Client: The target is the phage gp6-like head-tail connector protein from Martelella alba: MTLVTLEQVKAHIAVEFDDDDALLTGQIAAAQNLLERLLGFAIDVTYGGEGQDDVPPALEQAALMLVAHWYANREATVIGETPRYVPFGVREIVNEFRNWSF

The starting minibinder is: SEEEDRLRRAGLRVKIEVAYLLLQFMFQPEAVTTDKVENMMKKVEDLIEALENAGNPKYDKLIAQAKSILALLEEIREVVREMENQ

Structure prediction before any mutation:
């Protein structure tokens, strides 16, 4: 199960052609992997299944934002490889967040 | 219990919303406003209150972690305020 569909992404970034479908599909998978690493759990284990809550809109929006970012920077050289802003102690922030588990 | 499941679901939703805000701050900082950060801080504060009101020591670690995340959001708010003043 993917967090967002190719159709959702194409609508989000206003792409009406199919030439980049394979690229976008890979970016969708990468966005889901990044989010699962950040959250510390597999999304489809917790959401979207029988008896489970729907996938929260914030997760869908996060995936759309990530794909939109990577797609816009698909030909970028150095700038597209790193976050635009790296806040205080990024590693500590991520570790603290991952450990925040219910 | 019903209360424990409700708290778990609410906590996961808050965690996910914080994750989105953090990713916006890192990759799309122009989309982050002081108001967005303050709204997120309120949601974390409400979660802390709900966990404290449950009165169960099993939540003590989660409460401490949520307070640490709240402090992080306060720091982000100050950075965002500075960006808005430029």
């Amino acid at each position: 199960m993917t967090l967002v569909t190719l159709e959702q992404v194409k609508a989000h970034i206003a792409v009406e052609f199919d030439d980049d479908d394979a690229l976008l599909t890979g970016q969708i998978a990468a966005a889901q992997n990044l989010l699962e690493r950040l959250l510390g759990f597999a999304i489809d284990v917790t959401y979207g299944g029988e008896g489970q809550d729907d996938v929260p809109p914030a997760l869908e929006q996060a995936a759309l934002m990530l794909v939109a970012h990577w797609y816009a920077n698909r030909e970028a050289t150095v700038i597209g490889e790193t976050p635009r802003y790296v806040p205080f102690g990024v590693r500590e922030i991520v570790n603290e967040f991952r450990n925040w588990s219910f | 219990s019903e209360e424990e499941d409700r708290l778990r679901r609410a906590g996961l939703r808050v965690k996910i919303e914080v994750a989105y805000l953090l990713l916006q701050f890192m990759f799309q900082p122009e989309a982050v406003t002081t108001d967005k950060v303050e709204n997120m801080m309120k949601k974390v504060e409400d979660l802390i209150e709900a966990l404290e009101n449950a009165g169960n020591p099993k939540y003590d670690k989660l409460i401490a972690q949520a307070k640490s995340i709240l402090a992080l959001l306060e720091e982000i708010r100050e950075v965002v305020r500075e960006m808005e003043n430029q």

Where do they meet?

Consultant: Binder helix 1 lies along a largely hydrophobic target surface that includes L38, L39, L59, M65 and F97. Helices 2 and 3 reach the target's tail, around W100 and F102. All structures and outcomes here are computed predictions, not assay measurements.

Client: The first step is R9Q+Y20K+F27Q. Binder R9 forms a salt bridge with target D53, Y20 contacts target A58, Q61, A62 and M65, and F27 meets target L66, H69 and P83. Is predicted binding better or worse than at the start?

Consultant: Worse, and the variant has no reliable placement. Replacing aromatic rings with polar groups probably sacrifices hydrophobic contact, but the salt bridge goes too, so no single substitution can be blamed.

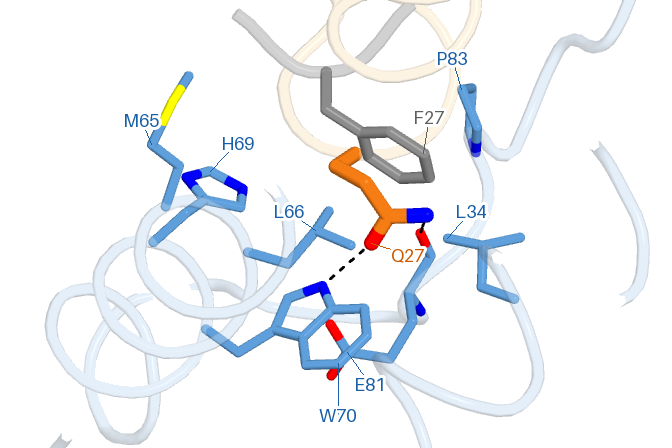
F27Q near target L66, H69 and P83, with the old side chain gray, the new one orange and target residues blue. The close-ups each come from a single predicted structure, whose polar contacts are dashed; a bond that most other predictions lack is treated as absent in the text.

Client: Binder E30, in a loop, pairs with target R84. In what direction, if any, would E30P move predicted binding?

Consultant: Downward, with the pose uncertain. Proline cannot form that salt bridge and may also constrain the loop. The starting design remains the running best.

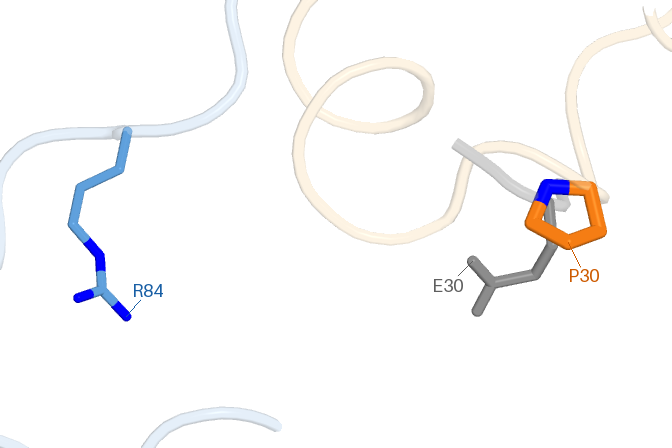
E30P beside target R84.

Client: Binder L62, in helix 3, rests against target F102. Is L62N expected to make the binder stickier?

Consultant: Yes, stickier in the prediction, so it becomes the running best. N62 still touches F102, while binder L12 gains target F41 and binder Q24 gains target M65. A polar side chain may suit the exposed tail, though the contacts do not clearly explain the gain.

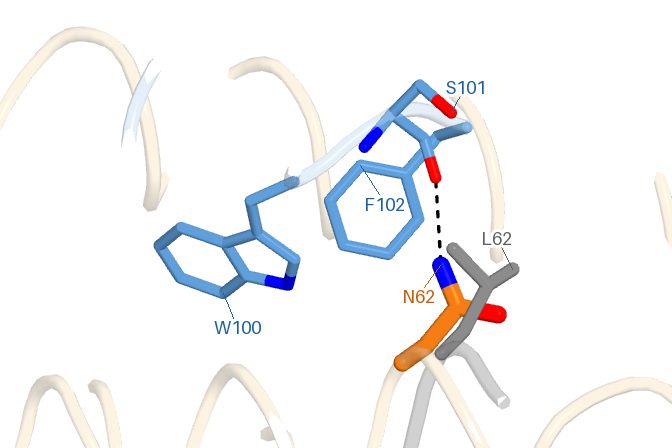
L62N with target W100, S101 and F102.

Client: Binder loop residue Q28 touches target M65, and A66 in helix 3 touches target W100. After Q28I+A66L, should the binder attach better?

Consultant: No, it is predicted to attach far less well, and no dependable pose emerges. Leucine may crowd W100, or branched isoleucine may suit the loop poorly.

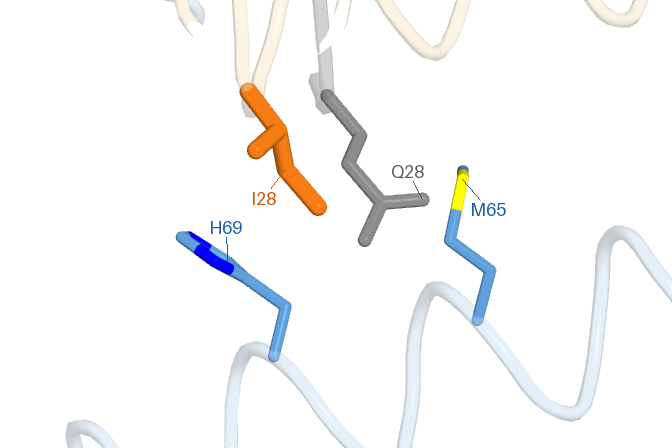
Q28I near target M65 and H69.

Client: Would L72F be a gain or a loss? Binder L72, in helix 3, contacts target F88 and I93.

Consultant: A predicted gain, and it is kept. F72 retains I93 and meets target P87 in place of F88. The broader ring plausibly covers this nonpolar patch more fully.

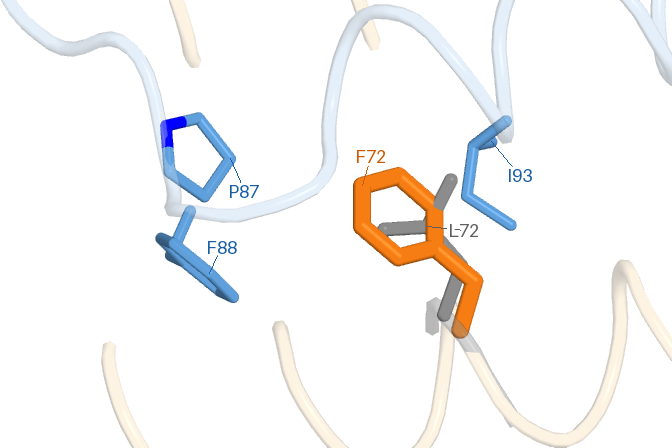
L72F with target P87, F88 and I93.

Client: Take I16V+F25I+L51P. In helix 1, I16 contacts target L39, Y47, P56, A58 and L59, and F25 contacts target Y85 and P87. Binder loop residue L51 grazes target F102. Does affinity stay intact?

Consultant: Predicted affinity actually increases, and all three carry forward. V16 keeps Y47, P56 and L59, I25 keeps Y85, and P51 makes no lasting contact. Binder Y20 picks up target M65, while binder M26 loses target P83. Smaller side chains may let the helix settle better, but the credit cannot be divided.

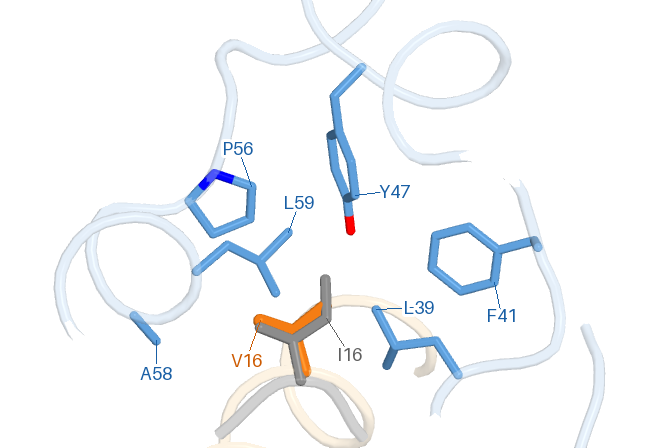
I16V among target L39, Y47, P56, A58 and L59.

Client: Binder K15, in helix 1, hydrogen-bonds to the backbone of target L39, F97, R98 and W100, and lies against L39, F97, W100 and F102. Does K15M bind better or worse than the running best?

Consultant: Far worse, the prediction says, with no trustworthy pose. Methionine has a similar reach but lacks the charged amine, so it probably leaves those backbone oxygens without a partner.

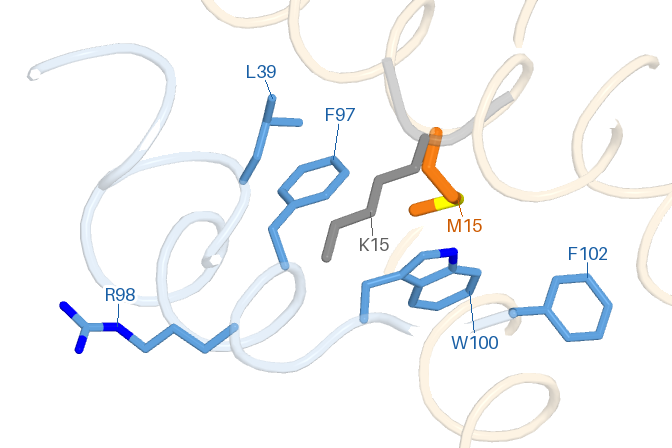
K15M with target L39, F97, R98 and W100.

Client: Which way would K15M+V16I move binding? K15 makes those same bonds, and binder V16 touches target Y47, P56 and L59.

Consultant: Sharply downward in the prediction, again without a settled placement. Restoring isoleucine does not compensate, and the missing amine remains the likely cause.

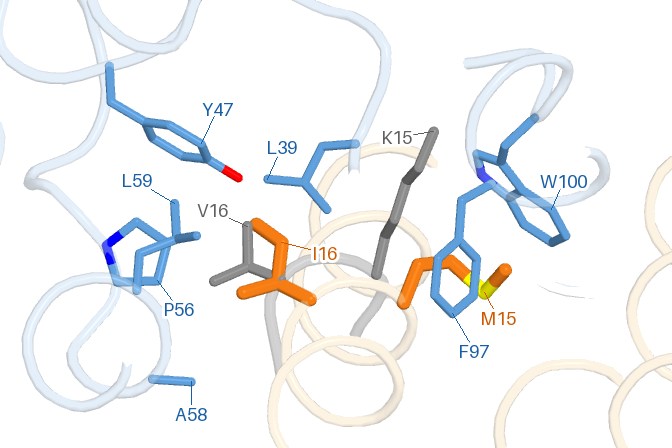
K15M+V16I near target L39, Y47, P56, L59, F97 and W100.

Client: In helix 1, R13 brushes target Y47 and D53, V18 touches target F97, and L23 meets target L34, L35 and L38. Does R13E+V18T+L23F make the binder stickier?

Consultant: No, it is modelled as much less sticky. E13 has no stable partner, T18 still touches F97, and F23 shifts to target A62, M65 and L66. Other contacts rearrange, with binder Y20 losing target Q61. The ring may not fit leucine's niche, glutamate may repel D53, and threonine brings polarity to a greasy spot.

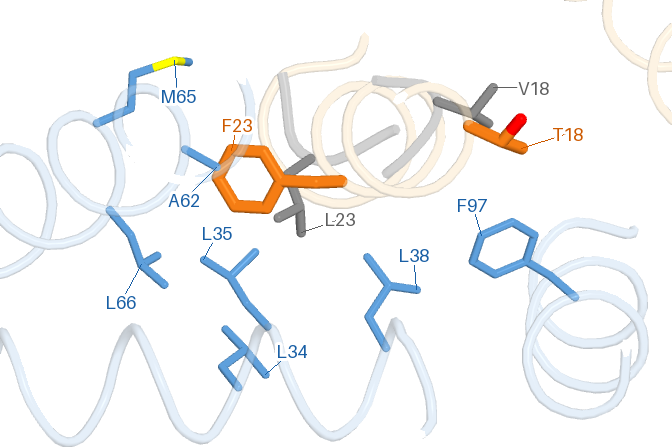
L23F and V18T with target L34, L35, L38, A62, M65, L66 and F97.

Client: Binder V16 touches target Y47, P56 and L59, while L22, also in helix 1, has no regular partner. After V16P+L22I, does the binder attach better?

Consultant: Yes, it is predicted to attach far better, making this the running best. P16 keeps P56 and L59, and I22 reaches target F97. Binder L12 leaves target F102, gaining T46 and a backbone hydrogen bond to Y47. Binder M26 regains target P83, while L23 loses target L34. Proline usually disrupts helices, but here it might reshape this one usefully. Neither substitution is tested alone.

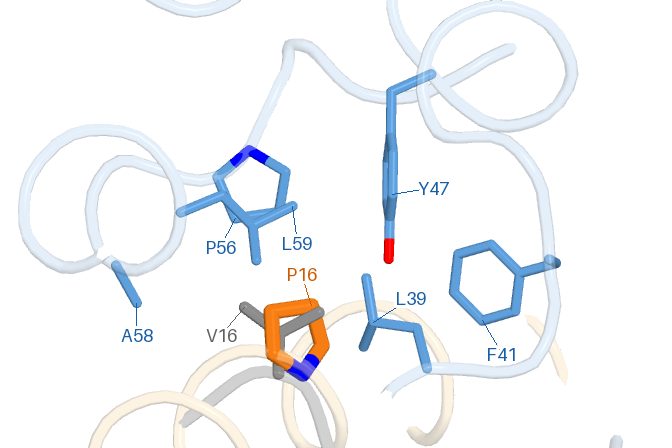
V16P among target Y47, P56 and L59.

Client: Is Y20R+M26L a gain or a loss? Binder Y20 covers target A58, Q61, A62 and M65, and M26 nestles among target T82, P83, V86 and V90.

Consultant: A large predicted loss, leaving the pose in doubt. As with lysine earlier, a charged chain may substitute poorly for the tyrosine ring. Leucine could also lack methionine's flexible reach.

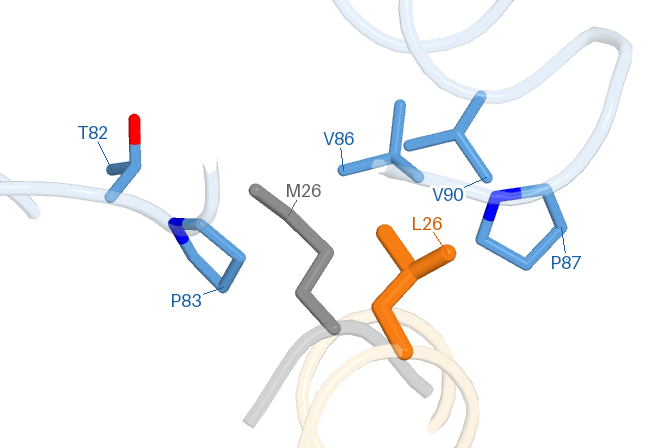
M26L, with the variant laid onto the earlier design's pose, near target T82, P83, V86 and V90.

Client: Binder L47, in helix 2, lies against target W100 and F102. Does L47M leave affinity intact?

Consultant: No, predicted affinity drops steeply. M47 touches the same residues, so the contacts do not explain it. Leucine's branched shape may simply fit those rings better.

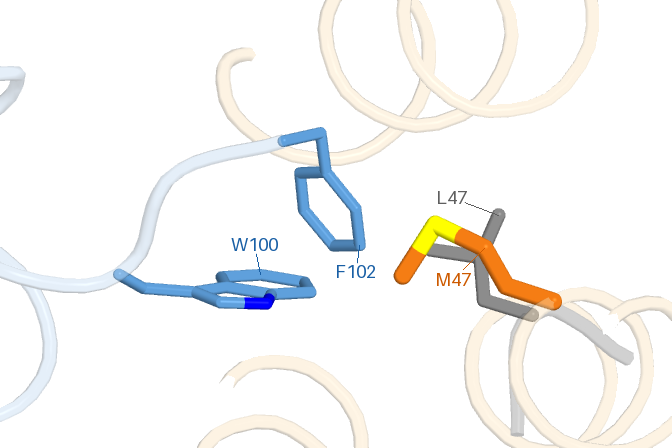
L47M beside target W100 and F102.

Client: Binder L12 contacts target F41 and T46 and bonds through its backbone to Y47. Binder R13 pairs with target D53, and A66 touches target W100. Is L12I+R13A+A66G better or worse?

Consultant: Far worse, as computed. I12 keeps the bond and leans on Y47, but leaves F41 and T46. The salt bridge disappears, G66 only skims W100, and binder I25 and M26 lose some contact with the target's loop. Any of these could contribute, and glycine may also loosen helix 3.

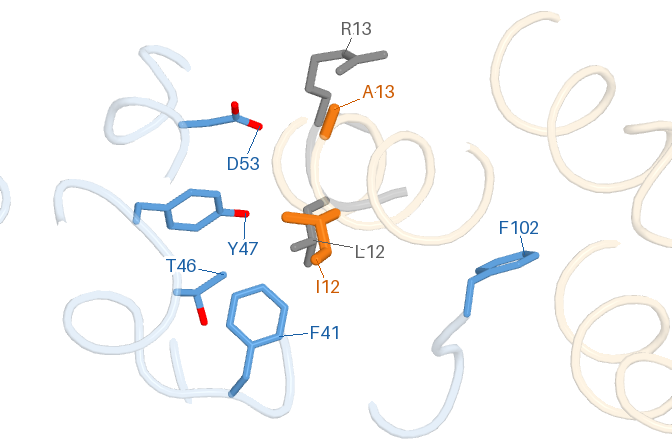
L12I and R13A with target F41, T46, Y47 and D53.

Client: Binder I22 touches target F97, and F72 contacts target G89, V90 and I93. Where would I22L+F72L move binding?

Consultant: Downward, by prediction. L22 still meets F97, but L72 retains only I93, and contacts around binder L23, I25 and M26 shift. That fits the earlier advantage of phenylalanine, although position 22 may share the blame.

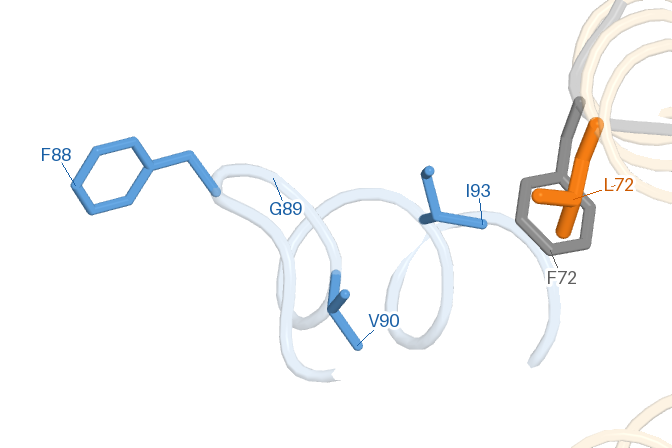
F72L near target G89, V90 and I93.

Client: Binder V44, in helix 2, only grazes target W100. Does V44A make the binder stickier?

Consultant: No, it is expected to be less sticky. A44 makes no persistent contact. Valine may matter through that light touch or by supporting the binder's own helices.

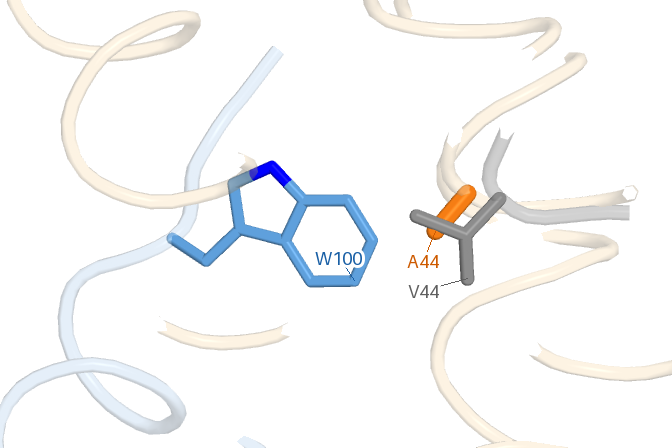
V44A beside target W100.

Client: Binder L12 sits by target F41, T46 and Y47, and L47 by target W100 and F102. After L12F+L47S, does the binder attach better?

Consultant: No, predicted attachment is far weaker. F12 just brushes F102, and S47 has no consistent partner. Binder N62 and A66 lose the tail, while binder V14 and I69 now meet F102. The tail seems to be repositioned, perhaps because serine is too small and polar to support its rings, or because phenylalanine needs more room.

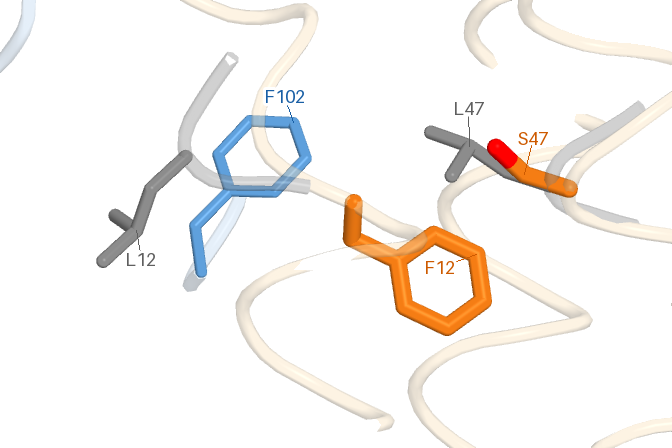
L12F+L47S near target F102, with the old binder laid onto the new pose.

Client: Would K15R+I22M be a gain or a loss? Binder K15 bonds to the backbone of target L39, F97, R98 and W100, and I22 touches target F97.

Consultant: A heavy predicted loss. R15 keeps the bonds to L39 and W100 but not those to F97 and R98, and M22 moves to target V94. Binder L23 and M26 also shed contacts. Arginine's broad head may fit less precisely than lysine's amine, though methionine could be responsible too.

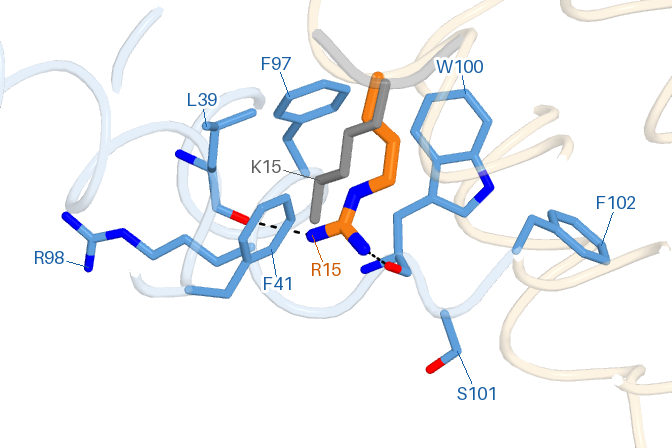
K15R with target L39, F41, F97, R98 and W100.

Client: Binder A19, in helix 1, sits against target L38 and F97. Does affinity survive A19F?

Consultant: No, modelled affinity falls sharply, and no convincing pose is found. The helix probably lies too close to the target here to admit a ring.

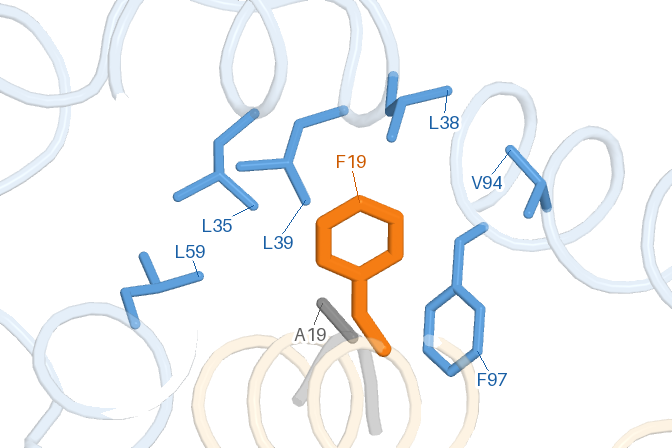
A19F among target L35, L38, L39 and F97.

Client: Which design is best overall?

Consultant: The one reached with V16P+L22I. Relative to the start it carries I16P+L22I+F25I+L51P+L62N+L72F, and it is predicted to bind far better, with a confidently modelled interface. Its sequence is: SEEEDRLRRAGLRVKPEVAYLILQIMFQPEAVTTDKVENMMKKVEDLIEAPENAGNPKYDKNIAQAKSILAFLEEIREVVREMENQ

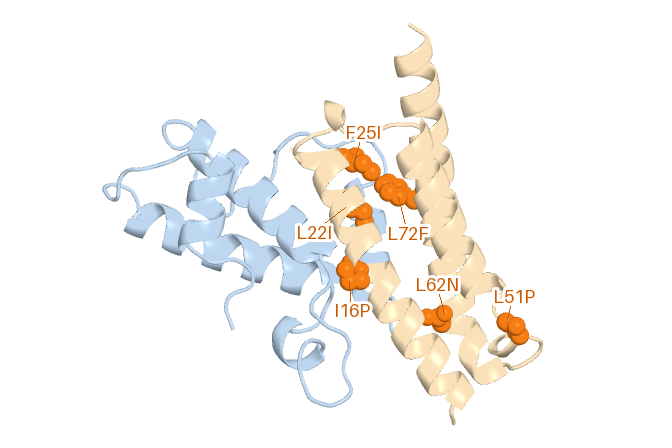
The whole final complex, with the target pale blue, the binder pale orange and side chains that differ from the start as orange spheres.

Client: What does this target want from a binder?

Consultant: The predictions favor a closely fitted, mostly nonpolar helix with a lysine at binder position 15 bonding to the target's backbone. Single substitutions also support a small residue at 19 against target L38 and F97, leucine at 47 and valine at 44 near target W100, asparagine at 62 by the tail, and phenylalanine at 72 against target I93. The starting design also favors glutamate over proline at 30.

Combined substitutions give less certain support to compact P16, branched I22, leucines at 12 and 23, aromatic Y20 and F27, flexible M26, small A66, and R13 facing target D53.

The predictions argue against removing the amine at 15, adding a ring at 19, or putting polar or charged groups on the hydrophobic face. Even a conservative swap can be costly at 47, so shape appears to matter as much as hydrophobicity.